Sequence variants of a minibinder against CheW

The target was the CheW protein from Alcanivorax.

Target sequence: MNTDQLLCTFTVAEKNYGVIVDNVQEVLANHQITDIPLAPPGVMGLMNIRGRIVPAIALRKVLRLEEVVKNEEDDDEDNIFNIIINHDGEQVGLMVDQIGDIITINPEDVEAPPETLKGAARRFMNGVFSVQGTLHLLLDLDTLLEDEMCTRSLSQSTRSVLQ

Starting binder sequence: SSPLEQKIADKEYGMSAVKKLNKLFLNLANQDLSKETREDLRRLHLFFGALIINFFEEKGLDTKEAKKLLKETFKKLN

In silico complex, binder last:
Amino acid sequence: MNTDQLLCTFTVAEKNYGVIVDNVQEVLANHQITDIPLAPPGVMGLMNIRGRIVPAIALRKVLRLEEVVKNEEDDDEDNIFNIIINHDGEQVGLMVDQIGDIITINPEDVEAPPETLKGAARRFMNGVFSVQGTLHLLLDLDTLLEDEMCTRSLSQSTRSVLQ
Amino acid sequence: SSPLEQKIADKEYGMSAVKKLNKLFLNLANQDLSKETREDLRRLHLFFGALIINFFEEKGLDTKEAKKLLKETFKKLN
């Protein structure tokens, strides 16, 4: 029985990642993101994509990766990509630095994250896989999007803003 | 800065955030949005508005004016 899966690969802070693409809708370059005041740190803002309002999730922030100091003279290195996915019936944009290929993997080739992988990266990984000798980290979207960087605990009284 | 100056700055930041959120959502309501998204505008505004109120509460700030402004905009979203 063929159980192969398609992965969308990409980079954030020069590290290689992949997500299962069953629900990837599209990839956008430099799409306008409107800032939301006091949003969770991992939520960069909202995008209007053909009449849908889609939150942009900054994977660099959610994964707690270091900011890369850029040469101010190289505008091409400032491109921002959003991978638009459908997750649990809602659209979400994953902000990444560079888009890789869409690849086919056999789930049996996915290995457990190594024990030496520490911190936030390990918590958000379903596994690791290799593409042509390059190791990629397979993201766990459920765990990632439920993280406090994408949401905040709210008090009962805060939820009654209409009262 | 002094504790009092910090409270004043936090209050002004929080109120600016409320006004900015309201302006954003009223602008979104004027765009060509899908029917499903228009139904969601009220839910999204409530969610992000609640996050701002949580900021007020964490800083020990009065929330009455902020809630009033959020409620006024919420009623305008359809």
């Amino acid at each position: 029985m063929n159980t192969d899966q398609l992965l969308c690969t990409f980079t954030v802070a020069e590290k290689n990642y992949g997500v299962i693409v069953d629900n990837v809708q599209e990839v956008l370059a430099n799409h306008q993101i409107t800032d939301i005041p006091l949003a969770p740190p991992g939520v960069m803002g909202l995008m209007n994509i053909r009449g849908r309002i889609v939150p942009a999730i900054a994977l660099r922030k959610v994964l707690r990766l270091e900011e890369v100091v850029k040469n101010e003279e190289d505008d091409d290195e400032d491109n921002i990509f959003n991978i638009i996915i459908n997750h649990d019936g809602e659209q979400v944009g994953l902000m990444v630095d560079q888009i890789g290929d869409i690849i086919t993997i056999n789930p049996e080739d996915v290995e457990a994250p190594p024990e030496t992988l520490k911190g936030a990266a390990r918590r958000f990984m379903n596994g690791v896989f290799s593409v042509q000798g390059t190791l990629h980290l397979l993201l766990d979207l459920d765990t990632l999007l439920e993280d406090e960087m994408c949401t905040r605990s709210l008090s009962q009284s805060t939820r009654s803003v209409l009262q | 800065s002094s504790p009092l100056e910090q409270k004043i700055a936090d209050k002004e930041y929080g109120m600016s955030a409320v006004k900015k959120l309201n302006k954003l959502f009223l602008n979104l309501a004027n765009q060509d949005l899908s029917k499903e998204t228009r139904e969601d505008l009220r839910r999204l505004h409530l969610f992000f508005g609640a996050l701002i109120i949580n900021f007020f509460e964490e800083k020990g700030l009065d929330t009455k004016e902020a809630k009033k402004l959020l409620k006024e905009t919420f009623k305008k979203l359809n």

All structures and binding changes described here were computed predictions, not measurements.

1. The first candidate combined E36→W in the binder's second helix with K71→S in its third, and ranked worse than the starting design. Binder E36 had only grazed target R52, whereas K71 had rested against target V161, L162 and Q163 and hydrogen-bonded to the Q163 backbone. The candidate could not be placed reliably on the target, and the effects of the two edits could not be separated.

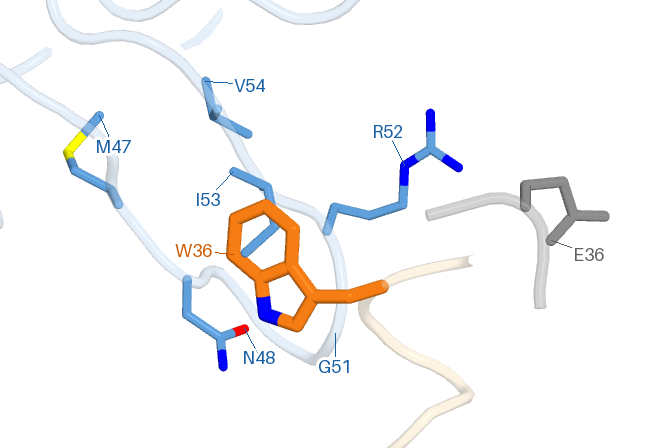
E36→W overlaid on the earlier design's pose near target G51, R52 and I53, with the old side chain gray, the new one orange and target residues blue. The close-ups each come from a single predicted structure, whose polar contacts are dashed; only those that persist from model to model count as bonds in the text.

2. Predicted affinity decreased with T37→W, near the start of the second helix. The threonine had hydrogen-bonded to the backbone of target G51 and lain against target I53. No dependable binding arrangement emerged for the tryptophan candidate, possibly because so large a ring did not fit this close to the target backbone.

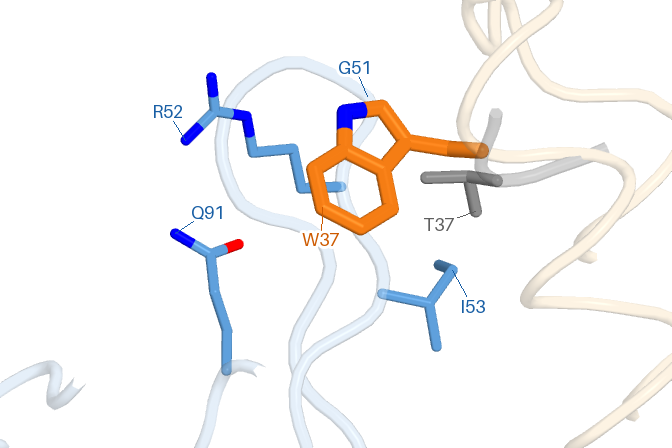
The site of T37→W, beside target G51, R52 and I53.

3. R43→K, in the second helix, was predicted to be tolerated but brought no gain. The arginine's salt bridge to target E90 dwindled to a marginal contact with lysine. Elsewhere, binder E58 lost its salt bridge to target R152, and binder F47 met target T151. Neither charge pair therefore appeared essential, and the starting design was retained.

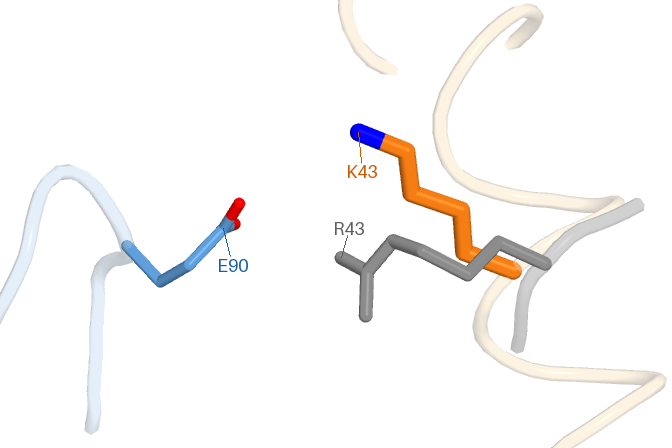
R43→K shown with target E90.

4. The candidate carrying L46→K in the second helix ranked about level with the starting design. The leucine had touched target V161 and L162, and lysine kept the L162 contact, presumably through the nonpolar stretch of its side chain. Binder R43, L44 and F47 gained packing against target E90, P55 and T151, respectively, while binder Q31 lost its hydrogen bond to target N48. The edit was not kept.

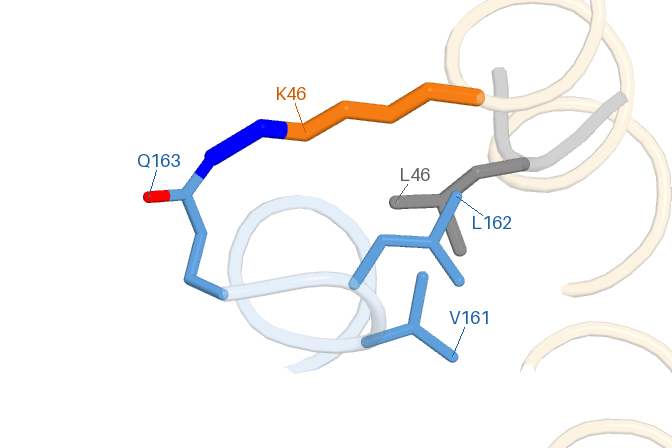
L46→K alongside target V161, L162 and Q163.

5. With L24→I in the first helix, predicted affinity increased greatly. Leucine had contacted target T34, whereas isoleucine reached both T34 and I36. Isoleucine branches closer to the backbone, and that shape may have fitted this target loop more snugly at the same volume. Binder L44 also gained contact with target L46, and binder F47 with target P40, while binder L51 and E58 lost their interactions with target R152. This candidate became the best design so far.

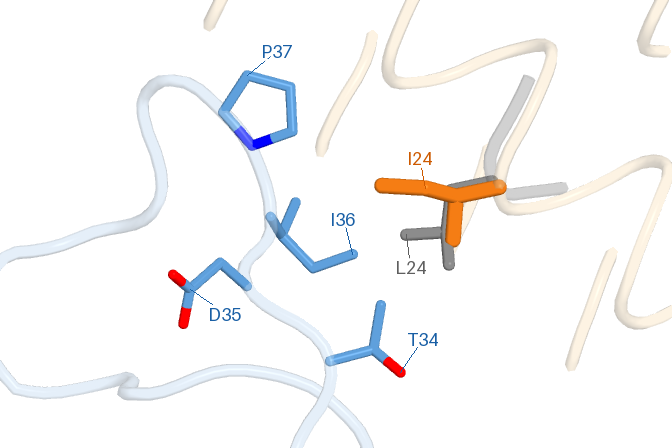
L24→I next to the target segment from T34 to P37.

6. F74→Y, in the third helix of the design now carrying I24, left predicted affinity essentially unchanged. Either aromatic ring lay against target L162, and the added hydroxyl offered no evident benefit. Binder L44, F47 and F48 lost contact with target L46, P40 and V43, respectively, which suggested that these particular contacts were dispensable. The edit was not carried forward.

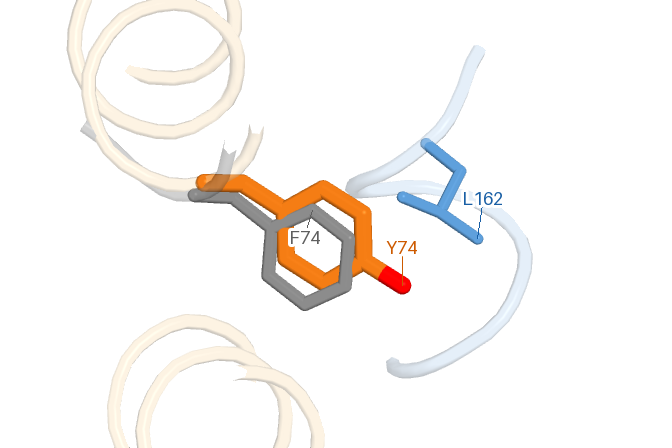
F74→Y shown with target L162.

7. The first-helix edit Y13→D was predicted to be harmless, though not helpful. Tyrosine had leaned on target L38, but the short, charged aspartate found no lasting partner, and binder F47 lost its contact with target P40. The ring at position 13 thus seemed to contribute little. The best design so far remained unchanged.

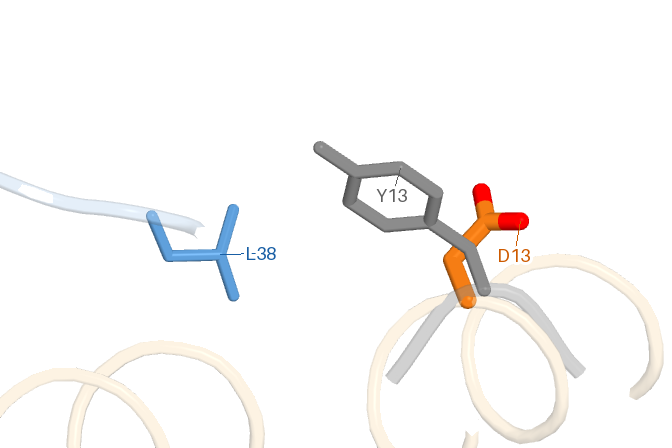
Y13→D shown with target L38.

8. A candidate pairing K20→I with L21→W in the first helix ranked far worse than the best design so far. Both original side chains had rested against target P37, and the edited binder had no reliably modelled position. Tryptophan may have crowded the proline, or isoleucine may have been a poor substitute for the long, flexible lysine, but the paired edits left the cause unresolved.

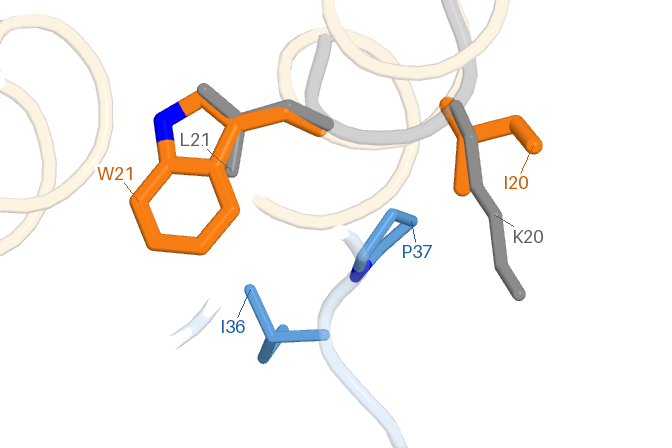
The sites of K20→I and L21→W, near target I36 and P37.

9. L21→M on its own made no appreciable difference to predicted affinity and was not adopted. Methionine contacted target P37 just as leucine had. A flexible nonpolar side chain of similar size was evidently acceptable here, although this did not establish which edit had harmed the previous candidate.

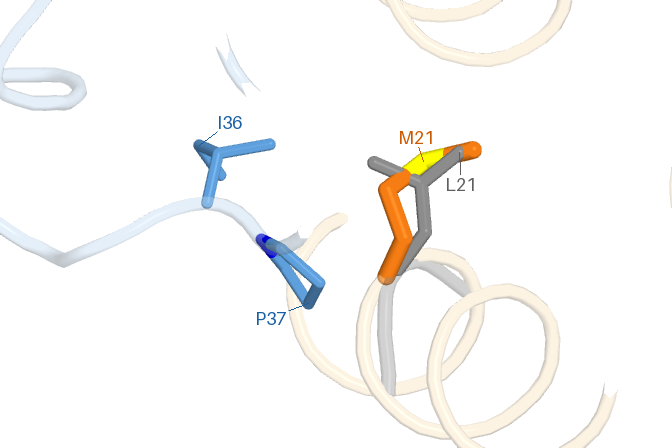
L21→M beside target I36 and P37.

10. F74→Q was predicted to be tolerated, ranking about the same as the best design so far. Unlike phenylalanine, the polar glutamine made no persistent contact with target L162, but binder L70 now touched that residue and may have compensated. Position 74 did not appear to require an aromatic ring, although the phenylalanine stayed in the design.

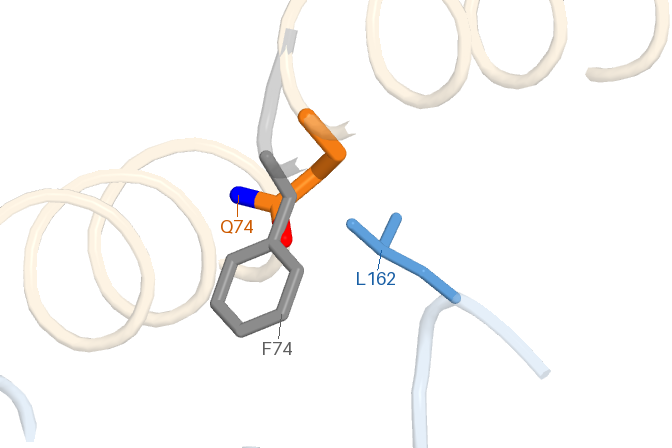
F74→Q shown with target L162.

11. Predicted affinity decreased sharply with F48→L in the second helix. The phenylalanine had sat in a hydrophobic patch formed by target I36, A39, V43 and L46, and with leucine the complex could not be modelled with confidence. Because leucine is also nonpolar, the result suggested that this patch needed the size or flat shape of the ring as well as its hydrophobicity.

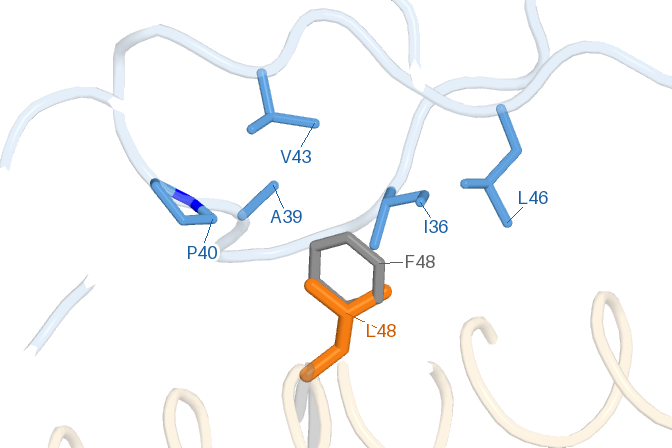
The site of F48→L among target I36, A39, P40, V43 and L46.

12. The edit I24→Y was predicted to be harmful. Tyrosine preserved the contacts with target T34 and I36 and also reached target L46, while binder L51 regained target R152. However, binder L21, L44 and F47 lost their packing against target P37, L46 and L154, respectively. The larger side chain may have extended its own reach at the expense of the surrounding fit, and isoleucine was retained.

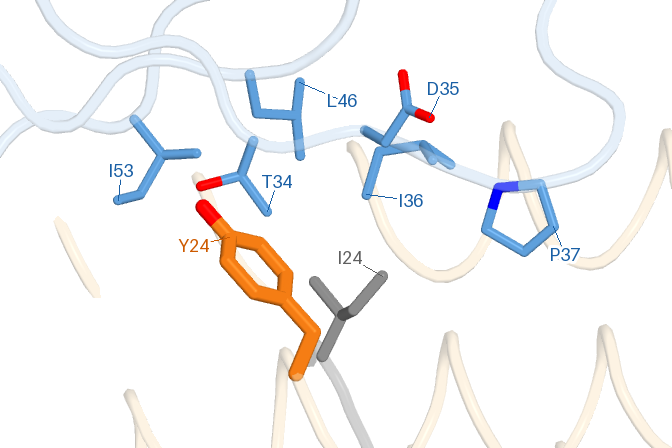
I24→Y with nearby target residues, including T34, I36, P37 and L46.

13. Together, F48→G and A50→T in the second helix were predicted to be severely damaging. Glycine removed the ring that had covered target I36, A39, V43 and L46, whereas binder A50 had only brushed target T158 and V161. No trustworthy complex was obtained. Loss of the ring was a plausible cause given candidate 11, but glycine's tendency to destabilize helices and the threonine edit could also have contributed.

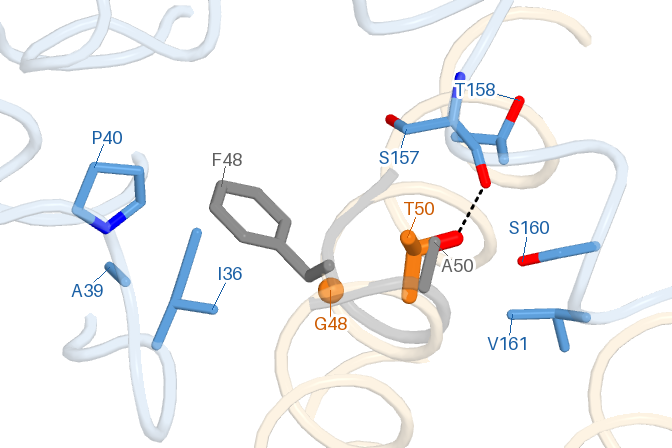
The sites of F48→G and A50→T, with target residues including I36, A39, T158 and V161.

14. With A17→L in the first helix, the candidate ranked worse. Alanine had touched target P37, and leucine extended to target L38 as well, while binder Y13 lost its own contact with L38. That loss was an unconvincing explanation, since it had been harmless in candidate 7. The position may have favored a small side chain, but the contacts did not show why.

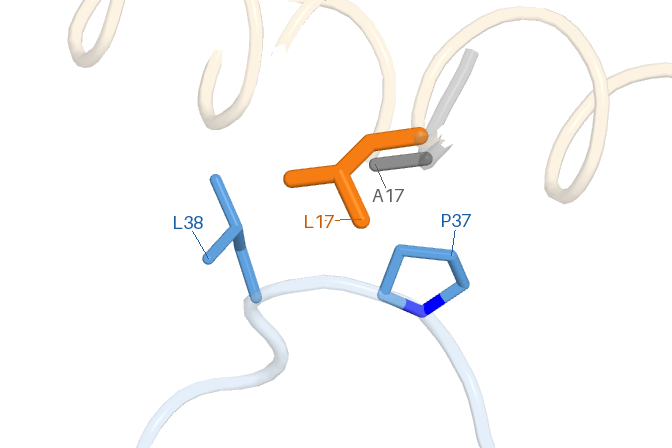
A17→L beside target P37 and L38.

15. Q31→E, in the loop between the first two helices, was predicted to be advantageous. Glutamine had hydrogen-bonded to target N48, whereas glutamate had no consistent contact with the target. Further away, binder L44 gained packing against target P55. These changes did not clearly explain the improvement, which may have involved the added negative charge or a small shift of the binder. The candidate, carrying I24 and E31, became the best design so far.

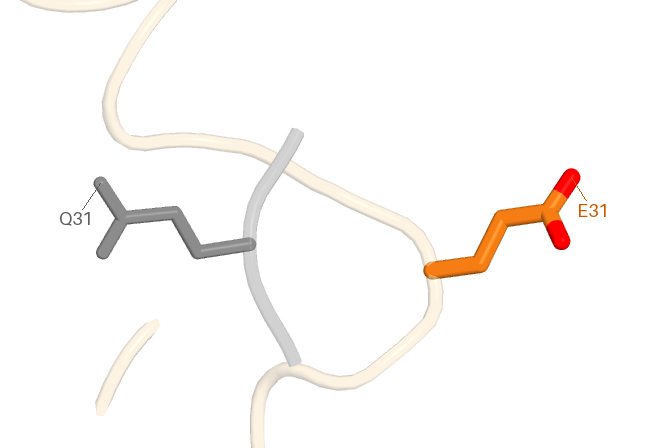
Q31→E with the earlier binder overlaid on the new pose and no target residue near enough to be drawn.

16. When T37→G and L44→F were introduced together in the second helix, predicted affinity increased. Glycine gave up the threonine's hydrogen bond to the target G51 backbone and only skimmed target G51, R52 and I53. At position 44, leucine had contacted target I53 and P55, and phenylalanine added target L46, T151 and L154. Binder E31 also formed a hydrogen bond to target N48, and binder L33 settled against target G51 and I53. The ring may have filled a largely nonpolar hollow, and glycine may have let the adjoining binder loop approach the target, but neither edit was tested alone. Both were kept.

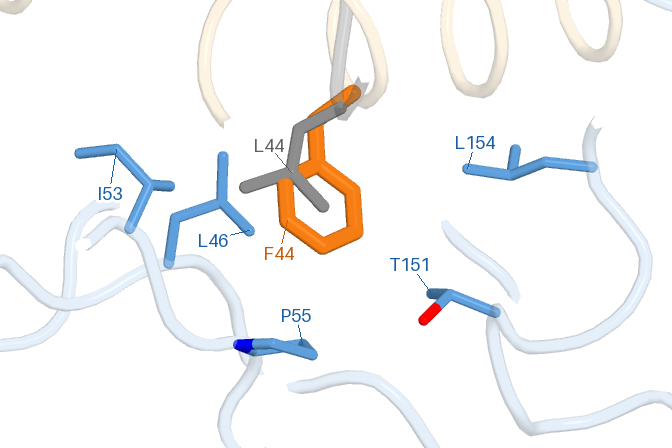
L44→F among target L46, I53, P55, T151 and L154.

Candidate 16 was the best design overall. It carried L24→I, Q31→E, T37→G and L44→F, ranked far better than the starting design, and had a confidently predicted interface.

Final binder sequence: SSPLEQKIADKEYGMSAVKKLNKIFLNLANEDLSKEGREDLRRFHLFFGALIINFFEEKGLDTKEAKKLLKETFKKLN

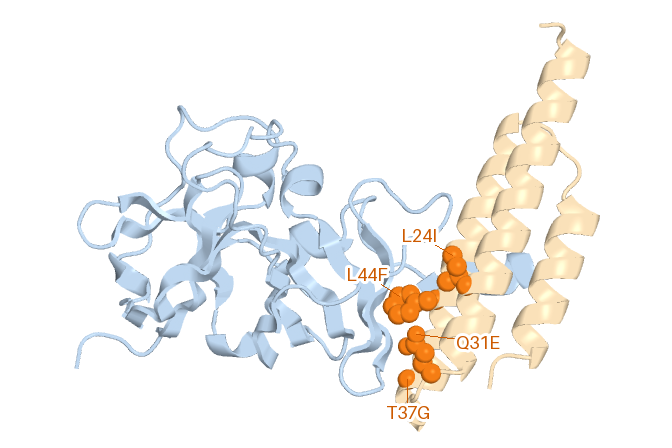
The whole final complex, with the target pale blue, the binder pale orange and the side chains that differ from the start as orange spheres.

Taken together, the predictions favored a binder that covered the nonpolar surface around target I36, A39, V43, L46, I53 and P55 with closely fitting side chains. The clearest preferences were for phenylalanine at binder position 48, where leucine was much poorer, and isoleucine at position 24, which outranked both leucine and tyrosine. Phenylalanine at 44 was favored in combination with glycine at 37. Facing target P37 and L38, alanine was preferred to leucine at binder position 17, while either leucine or methionine served at 21.

Polar contacts bordered this core in the final model: binder S34 hydrogen-bonded to the target G51 backbone, and binder D40 formed a salt bridge with target R52, although neither position was varied. Glutamate was favored over glutamine at binder position 31, even without a steady bond to target N48. Binder positions 13, 43, 46 and 74 accepted the polar or charged replacements tried and appeared to offer the most freedom. The predictions argued against shrinking binder F48, against placing bulky side chains at 17, 24 or 37, and against the pairs K20→I with L21→W and E36→W with K71→S. A side chain that touched more of the target was not necessarily favored, and the fit of its neighbors appeared to matter as well.